# Side-chain replacements in a minibinder against a DUF669 protein

The target is a bacterial DUF669 domain-containing protein.

Target sequence: MPLKITATENTPLPTGEYRVELTAIELVDGQYGQQLRWTFAVHEHGKTLIVYSSPSPSLQSKCMRWASALLGRPIKAGETVDFEALVGRTAIATVVRKRKEDGTEYNAVDDLMPDSDGNPFQ

Starting binder sequence: GIKEALKEYKKFVKKQQKNLEKAFENGKDEDAEFFLDEVKNAGYETLEKLRANPKYSKKAVDKAQAKINKKIEKVKKLIEELEKKYQ

Predicted complex (target, then binder):
């Protein structure tokens, strides 16, 4: 067995747009209450993004807008969304690179948009 | 009524502002987006309840919406100030 270990680069993604696939979504109990934990695989970059949103039934909420982007269609008032059924779907994420006071960089997701190939409701 | 709903919303916003200040003090700047999301969602939900109640005129609800939007903008500005302070 060779004794070579390749160092991995742990640099956040540059600011830009990325095709992402939802690989997991979980309702978790955080310090601030319940949160939706979104796990995205970033296509062609070998990176995973873990982001959080508040679970809210409002159609204007981030979680409902993101669900709509993954479905490729608007969500109707009164519709029940199965968030686990969104796993495997793709969207275009607007990813930004941010810097903390200590110089540490991280990614935030500003928005999700439908993956243009799959949205008949534009 | 509307005044009570706005009072409860303002109380919730004050709580999130304190959480924002604590997050930046503890180097958890990335939590700011969650607190802003909480403030926005509470505003959306408050307005949806007011709009669903036929007792309230559109004009009264529109005034409440303006007040809620002003609070959301105040939280956005607080985040910008904290980012500068701790940058």
């Amino acid at each position: 067995m060779p004794l070579k270990i390749t160092a991995t680069e742990n640099t956040p993604l540059p600011t830009g747009e990325y095709r992402v696939e939802l690989t997991a979504i979980e309702l978790v109990d955080g310090q601030y209450g319940q949160q939706l934990r979104w796990t995205f695989a970033v296509h062609e970059h070998g990176k995973t993004l873990i982001v959080y949103s508040s679970p809210s039934p409002s159609l204007q909420s981030k979680c409902m807008r993101w669900a709509s982007a993954l479905l490729g269609r608007p969500i109707k008032a009164g519709e029940t969304v199965d968030f686990e059924a969104l796993v495997g779907r793709t969207a275009i994420a607007t990813v930004v690179r941010k810097r903390k006071e200590d110089g540490t960089e991280y990614n935030a997701v500003d928005d999700l948009m439908p993956d243009s190939d799959g949205n008949p409701f534009q | 009524g509307i005044k009570e709903a706005l009072k409860e919303y303002k109380k919730f916003v004050k709580k999130q502002q304190k959480n924002l200040e604590k997050a930046f003090e503890n180097g958890k700047d990335e939590d700011a987006e969650f607190f802003l999301d909480e403030v926005k969602n509470a505003g959306y939900e408050t307005l949806e309840k007011l709009r669903a109640n036929p007792k309230y005129s559109k004009k009264a609800v529109d005034k409440a919406q303006a007040k809620i939007n002003k609070k959301i903008e105040k939280v956005k500005k607080l985040i910008e100030e904290l980012e500068k302070k701790y940058q």

All structures and outcomes are computed rather than measured, with each replacement judged by how a structure prediction model scores the interface.

## Trial 1: p.Asn41Asp

Asn41, in the binder's second helix, rests against target Ser56 and Ser61. Can aspartate take its place?

Prediction: The variant is inferior by the score, and the model cannot place it reliably. Since the shapes are similar, the added charge or lost hydrogen-bond donor may be responsible.

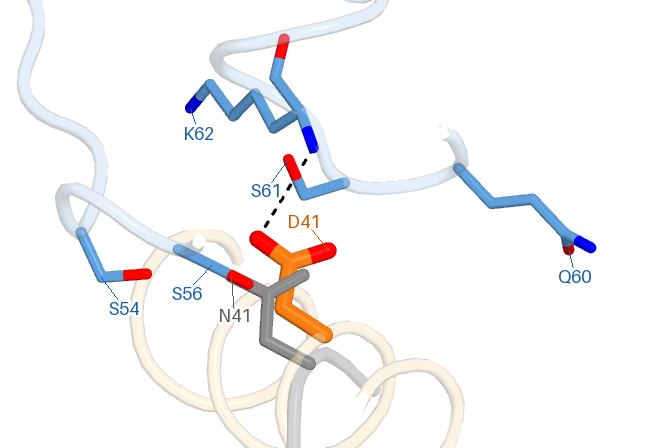
p.Asn41Asp near target Ser56 and Ser61, with the old side chain gray, the new one orange and target residues blue. The close-ups each come from a single predicted structure, whose polar contacts are dashed; the discussion ignores those that don't recur across predictions.

## Trial 2: p.Asn41Met

What if methionine replaces Asn41 against the same two target serines?

Prediction: A far weaker binder is expected. No dependable pose emerges; a long, nonpolar side chain probably suits this polar spot poorly.

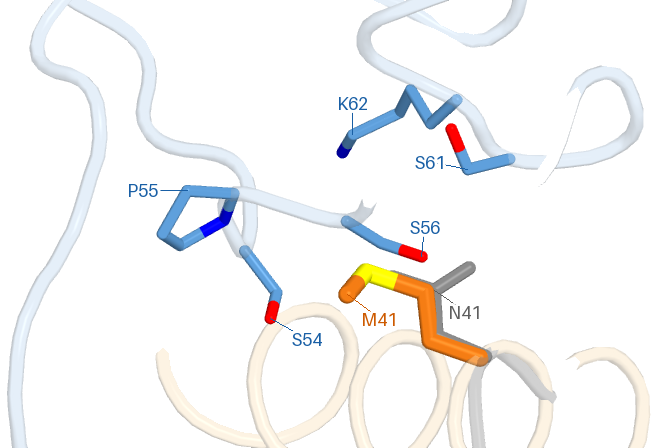
p.Asn41Met, laid onto the parent's pose, near target Ser56 and Ser61.

## Trial 3: p.Asp31His

Early in the second helix, binder Asp31 touches and hydrogen-bonds to target Tyr32. How does histidine compare?

Prediction: It is inferior by the score, with an uncertain pose. The bulkier ring may fail to reproduce the carboxylate's hydrogen bond.

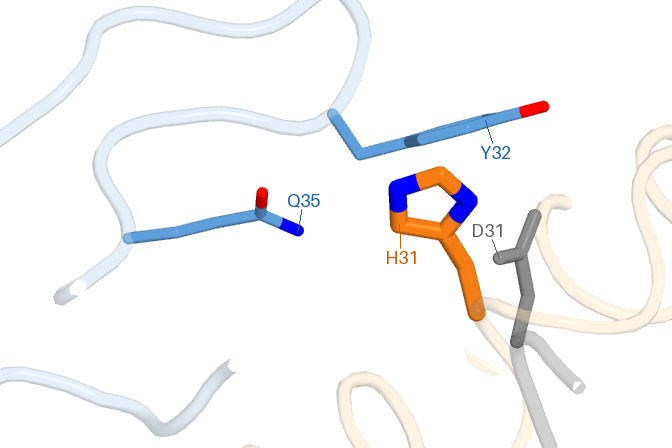
p.Asp31His beside target Tyr32 and Gln35.

## Trial 4: p.Glu48Asp

Late in that helix, binder Glu48 lies against target Ser58 and hydrogen-bonds to it. What does shortening the acid do?

Prediction: The variant is far superior by the score and becomes the parent sequence. Asp48 keeps the bond, while binder Glu30 now packs against target Lys100, binder Asn41 bonds to target Ser54's backbone, and binder Glu45 meets target Pro57. The shorter side chain may let the helix settle more snugly.

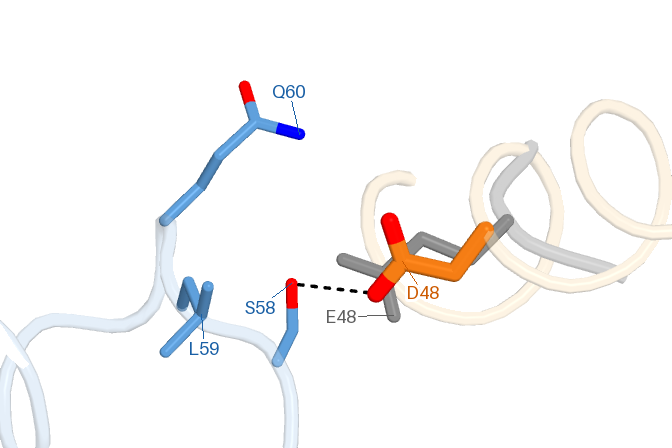
p.Glu48Asp with target Ser58, Leu59 and Gln60.

## Trial 5: p.Asp48Leu

Binder Asp48 hydrogen-bonds to target Ser58. Would leucine, similarly branched, serve here?

Prediction: Binding is expected to be far weaker, and the arrangement is unresolved. Leucine cannot accept a hydrogen bond, which plausibly explains the loss.

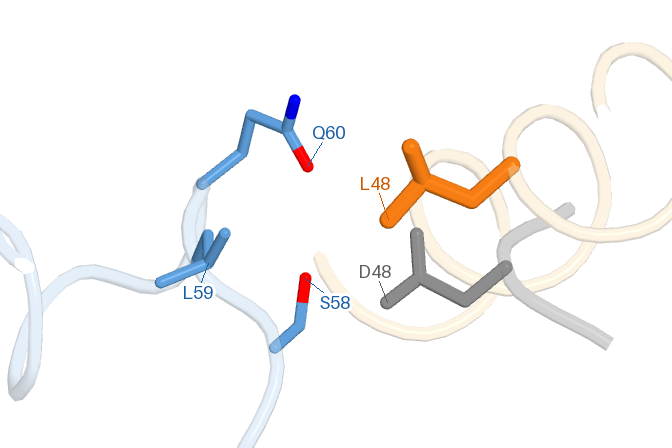
p.Asp48Leu with target Ser58, Leu59 and Gln60.

## Trial 6: p.Lys28Arg

From a binder loop, Lys28 hydrogen-bonds to target Gln31. What follows from using arginine?

Prediction: The score is essentially unchanged, so lysine stays. Arg28 bonds to target Tyr32 instead, apparently an even trade.

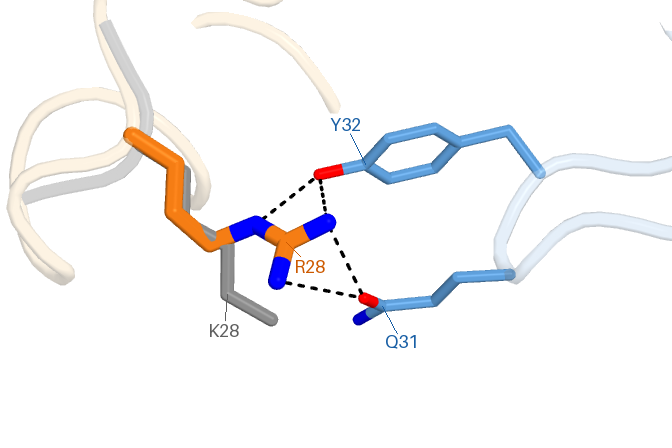
p.Lys28Arg beside target Gln31 and Tyr32.

## Trial 7: p.Arg51His

Arg51, in the binder's second helix, only grazes target Gln60. Does histidine make a difference?

Prediction: The two are comparable by the score, and arginine remains. His51 makes no consistent target contact, suggesting that this position contributes little.

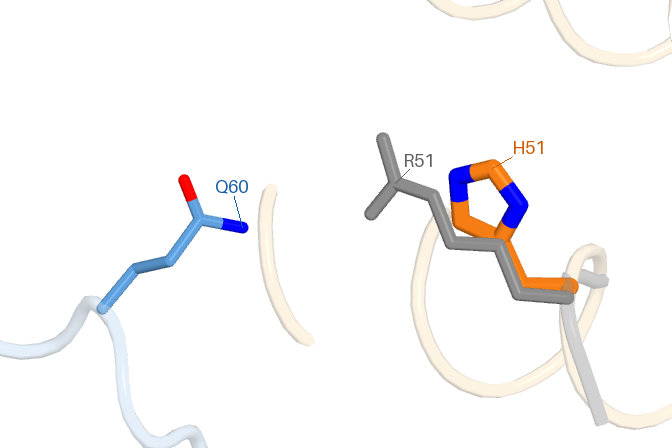
p.Arg51His near target Gln60.

## Trial 8: p.Phe35Leu

Binder Phe35, on the second helix, leans on target Tyr32. What happens when its ring gives way to leucine?

Prediction: A far stronger binder is expected, and it becomes the parent sequence. Leu35 still touches Tyr32, now joined by Asn19 from the binder's first helix. The smaller side chain may give the tyrosine room to nestle in.

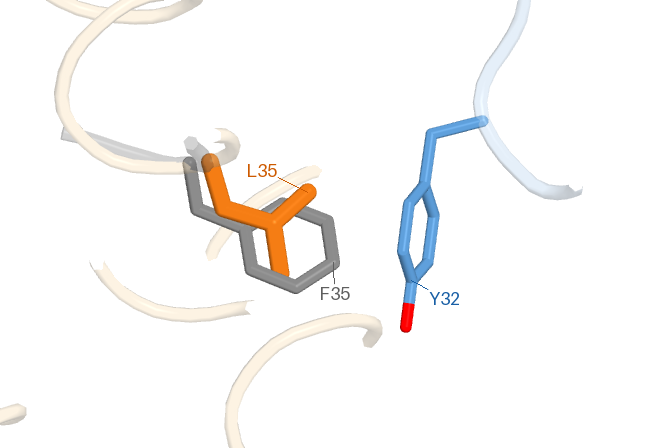
p.Phe35Leu beside target Tyr32.

## Trial 9: p.Asn41Leu

Binder Asn41 now hydrogen-bonds to target Ser54's backbone besides touching Ser56 and Ser61. How does leucine fare?

Prediction: By the score it is far inferior, and its placement is unreliable. Similar size probably cannot compensate for losing the polar amide.

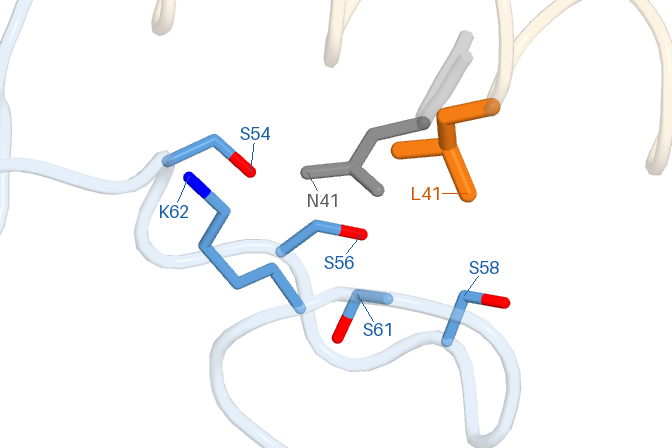
p.Asn41Leu among target Ser54, Ser56 and Ser61.

## Trial 10: p.Glu33Asp

Glu33, on the binder's second helix, forms a salt bridge with target Lys98. Does shortening it to aspartate matter?

Prediction: Similar binding is expected, and glutamate stays. The bridge survives, perhaps because lysine is flexible, although binder Asp37 stops packing against target Ser54.

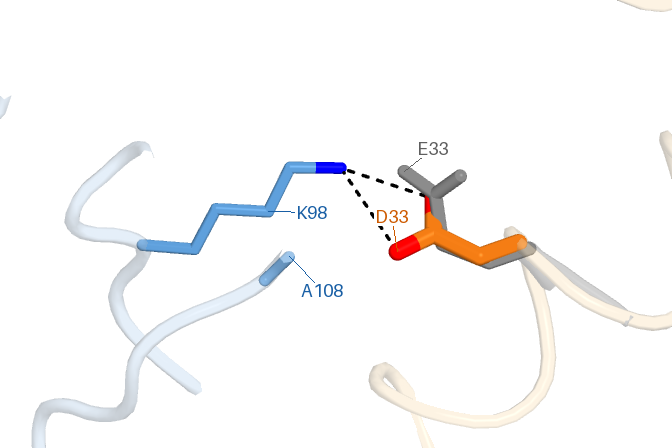
p.Glu33Asp with target Lys98 and Ala108.

## Trial 11: p.Glu45Gln

Further along, binder Glu45 hydrogen-bonds to target Ser56 and rests on Pro57. Can a neutral amide stand in?

Prediction: Glutamine is inferior by the score. It merely brushes target Ser56, Pro57 and Ser58, and binder Asp37 loses its packing against target Ser54. A charged acceptor may hold the Ser56 hydroxyl better.

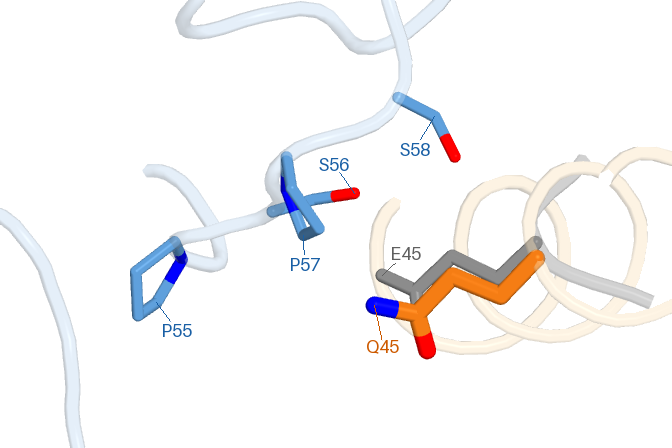
p.Glu45Gln along target Ser56, Pro57 and Ser58.

## Trial 12: p.Glu45Phe

Suppose phenylalanine replaces Glu45 beside target Ser56 and Pro57. What then?

Prediction: The expected result is a weaker binder. Phe45 only skims target Ser58, and binder Asn41 loses contact with target Ser61. The ring seems to offer little in exchange for the hydrogen bond.

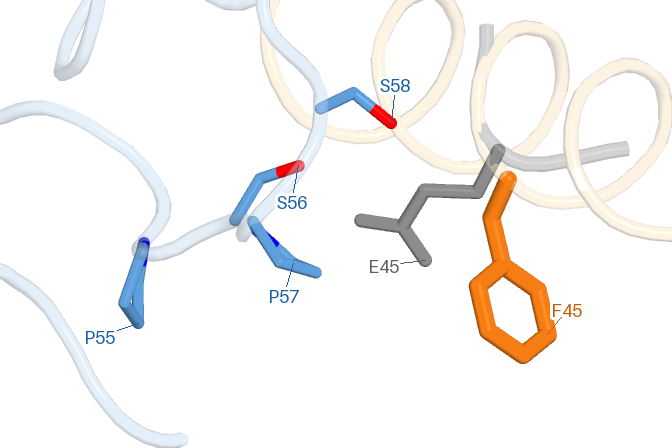
p.Glu45Phe along target Ser56, Pro57 and Ser58.

## Trial 13: p.Phe34Asn

From the binder's second helix, Phe34 contacts target Tyr32, Gln35, Tyr52, Ser53 and Ser54. Does asparagine suit these neighbours?

Prediction: This replacement is inferior by the score. Asn34 just reaches Gln35 and Tyr52, probably leaving the space underfilled. Binder Glu38 abandons target Ser54 to bond with Gln35, and binder Asn41 parts from target Ser61.

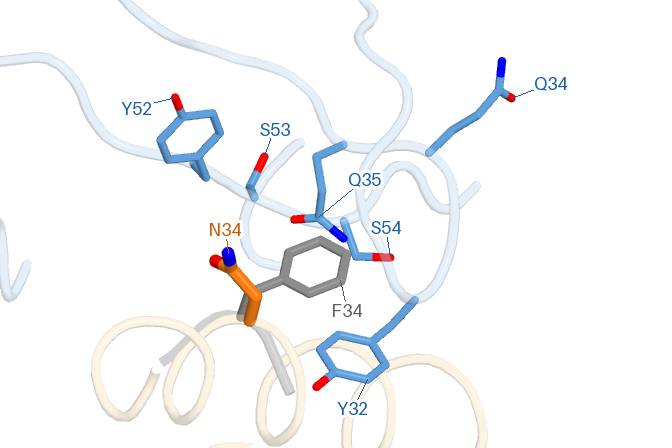
p.Phe34Asn among target Tyr32, Gln35, Tyr52 and Ser54.

## Trial 14: p.Asn41Asp

In the current parent sequence, Asn41 bonds to target Ser54's backbone and touches Ser56 and Ser61. How does aspartate do in this setting?

Prediction: It is expected to give a weaker binder. Asp41 still touches Ser56 and Ser61 but bonds to target Lys62's backbone. Binder Asp37 leaves Ser54 for a salt bridge with Lys62, binder Glu38 loses its Ser54 packing, and binder Glu33 approaches the like-charged target Asp110. Loosening around Ser54 may outweigh the new bonds.

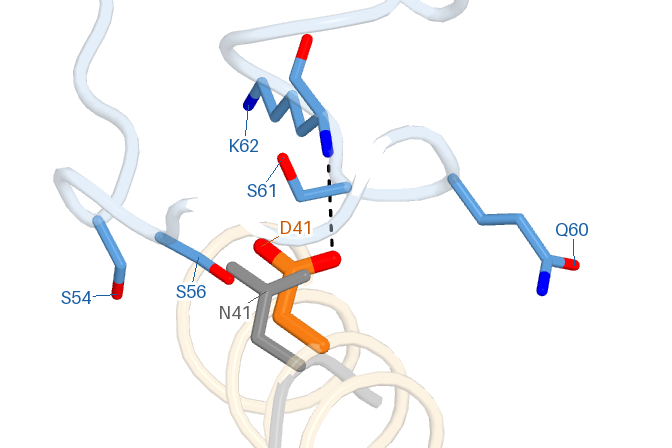
p.Asn41Asp near target Ser54, Ser61 and Lys62.

## Trial 15: p.Asp29Phe

At the start of the second helix, binder Asp29 touches target Glu101 and bonds to its backbone, placing two negative charges close together. What would phenylalanine change?

Prediction: The score holds about level, and aspartate is retained. Phe29 rests against Glu101, while binder Glu30 loses its salt bridge to target Lys100. Reduced repulsion may offset the lost bonds.

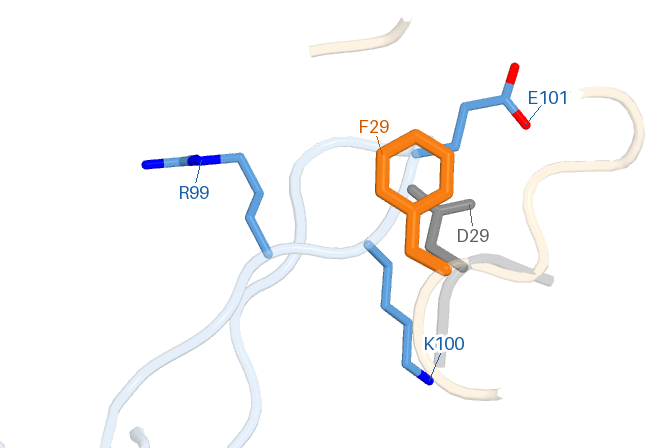
p.Asp29Phe with target Arg99, Lys100 and Glu101.

## Trial 16: p.Tyr44Gln

Tyr44, on the binder's second helix, lies across target Gln60 and Ser61. Can glutamine fill that role?

Prediction: The variant is far inferior by the score. With no trustworthy pose, the cause is uncertain, but the ring's broad, rigid surface probably matters.

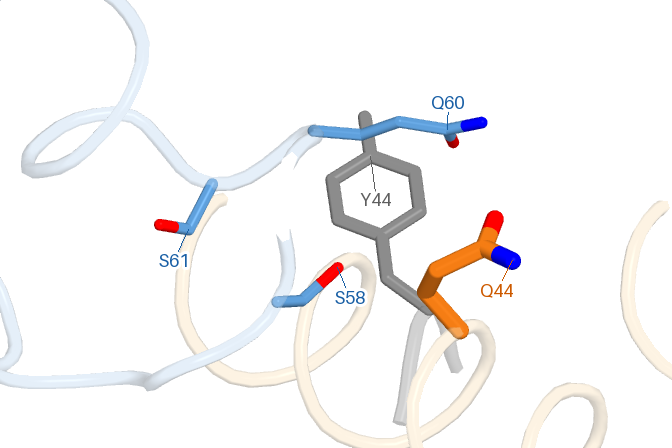
p.Tyr44Gln near target Gln60 and Ser61.

## Trial 17: p.Phe34Trp

Binder Phe34 sits among target Tyr32, Gln35, Tyr52, Ser53 and Ser54. What does a larger ring bring?

Prediction: Weaker binding is expected. Trp34 keeps those neighbours, adds target Gly33 and bonds to Ser53's backbone. However, binder Glu30 loses its bridge to target Lys100, and binder Asp31 its bond to Tyr32. The extra bulk may displace this end of the helix.

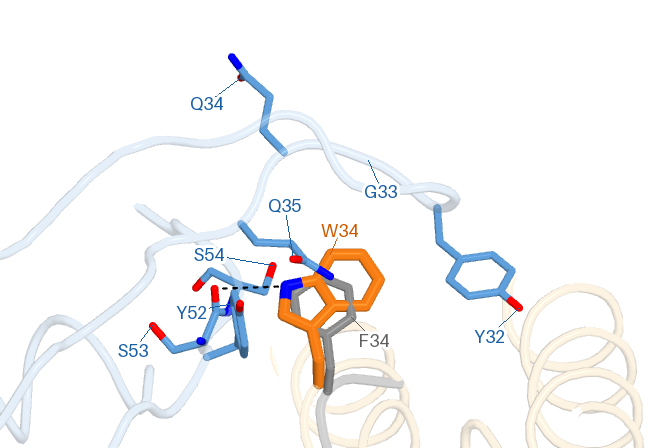
p.Phe34Trp among target Tyr32, Gly33, Tyr52 and Ser53.

## Trial 18: p.Asn41Gln

Binder Asn41 bonds to target Ser54's backbone while touching Ser56 and Ser61. What if its side chain grows by one carbon?

Prediction: Glutamine is far inferior by the score. It touches Ser56 and Ser61 but lacks the backbone bond, and binder Asp37 and Glu38 stop packing against Ser54. Length appears to matter as well as polarity.

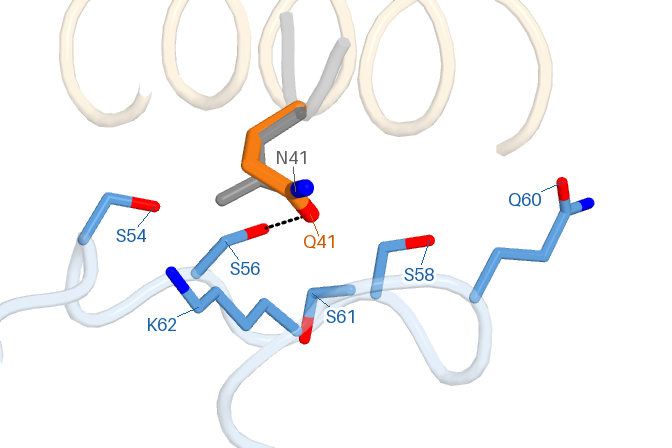
p.Asn41Gln among target Ser54, Ser56 and Ser61.

## Trial 19: p.Glu38Met

Midway along the second helix, binder Glu38 touches and hydrogen-bonds to target Ser54. How does methionine compare?

Prediction: It is superior by the score and is carried forward. Met38 lies against target Tyr32 instead, and binder Lys28 loses its bond to target Gln31. Nonpolar contact with the tyrosine may be worth more than the bonds given up.

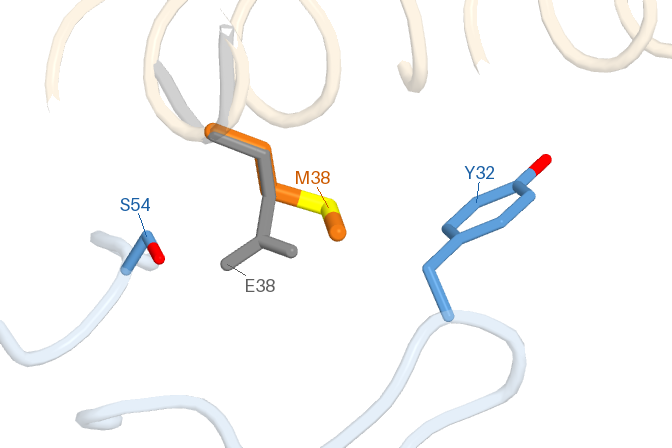
p.Glu38Met with target Tyr32 and Ser54.

## The design with p.Phe35Leu, p.Glu38Met and p.Glu48Asp

The best design overall carries these three replacements and is expected to be a far stronger binder than the start.

Final sequence: GIKEALKEYKKFVKKQQKNLEKAFENGKDEDAEFLLDMVKNAGYETLDKLRANPKYSKKAVDKAQAKINKKIEKVKKLIEELEKKYQ

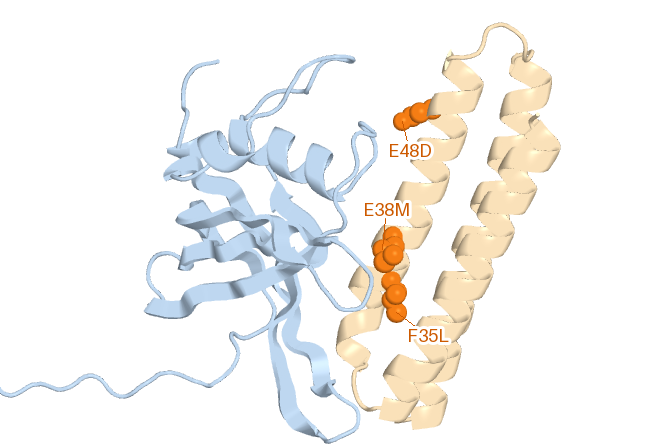
The final complex, with the target pale blue, the binder pale orange and side chains that differ from the start as orange spheres.

## What does this target want from a binder?

The predictions favor an interface carried mainly by one helix. Around target Tyr32, they prefer nonaromatic hydrophobic side chains, binder Leu35 and Met38, alongside hydrogen-bonding Asp31. Binder position 34 does best with phenylalanine; both a small amide and a larger ring fall short.

Along the target's serine-rich stretch from Ser54 to Ser61, they favor precisely sized polar groups on the binder: the short amide of Asn41, the acid of Glu45 and the shorter acid of Asp48, with the Tyr44 ring beside them. They argue against hydrophobic residues at 41, 45 or 48, against charging or lengthening Asn41, and against trading Tyr44 for glutamine.

Binder positions 28, 29 and 51 tolerate the replacements tried, and either acid at 33 is predicted to pair with target Lys98.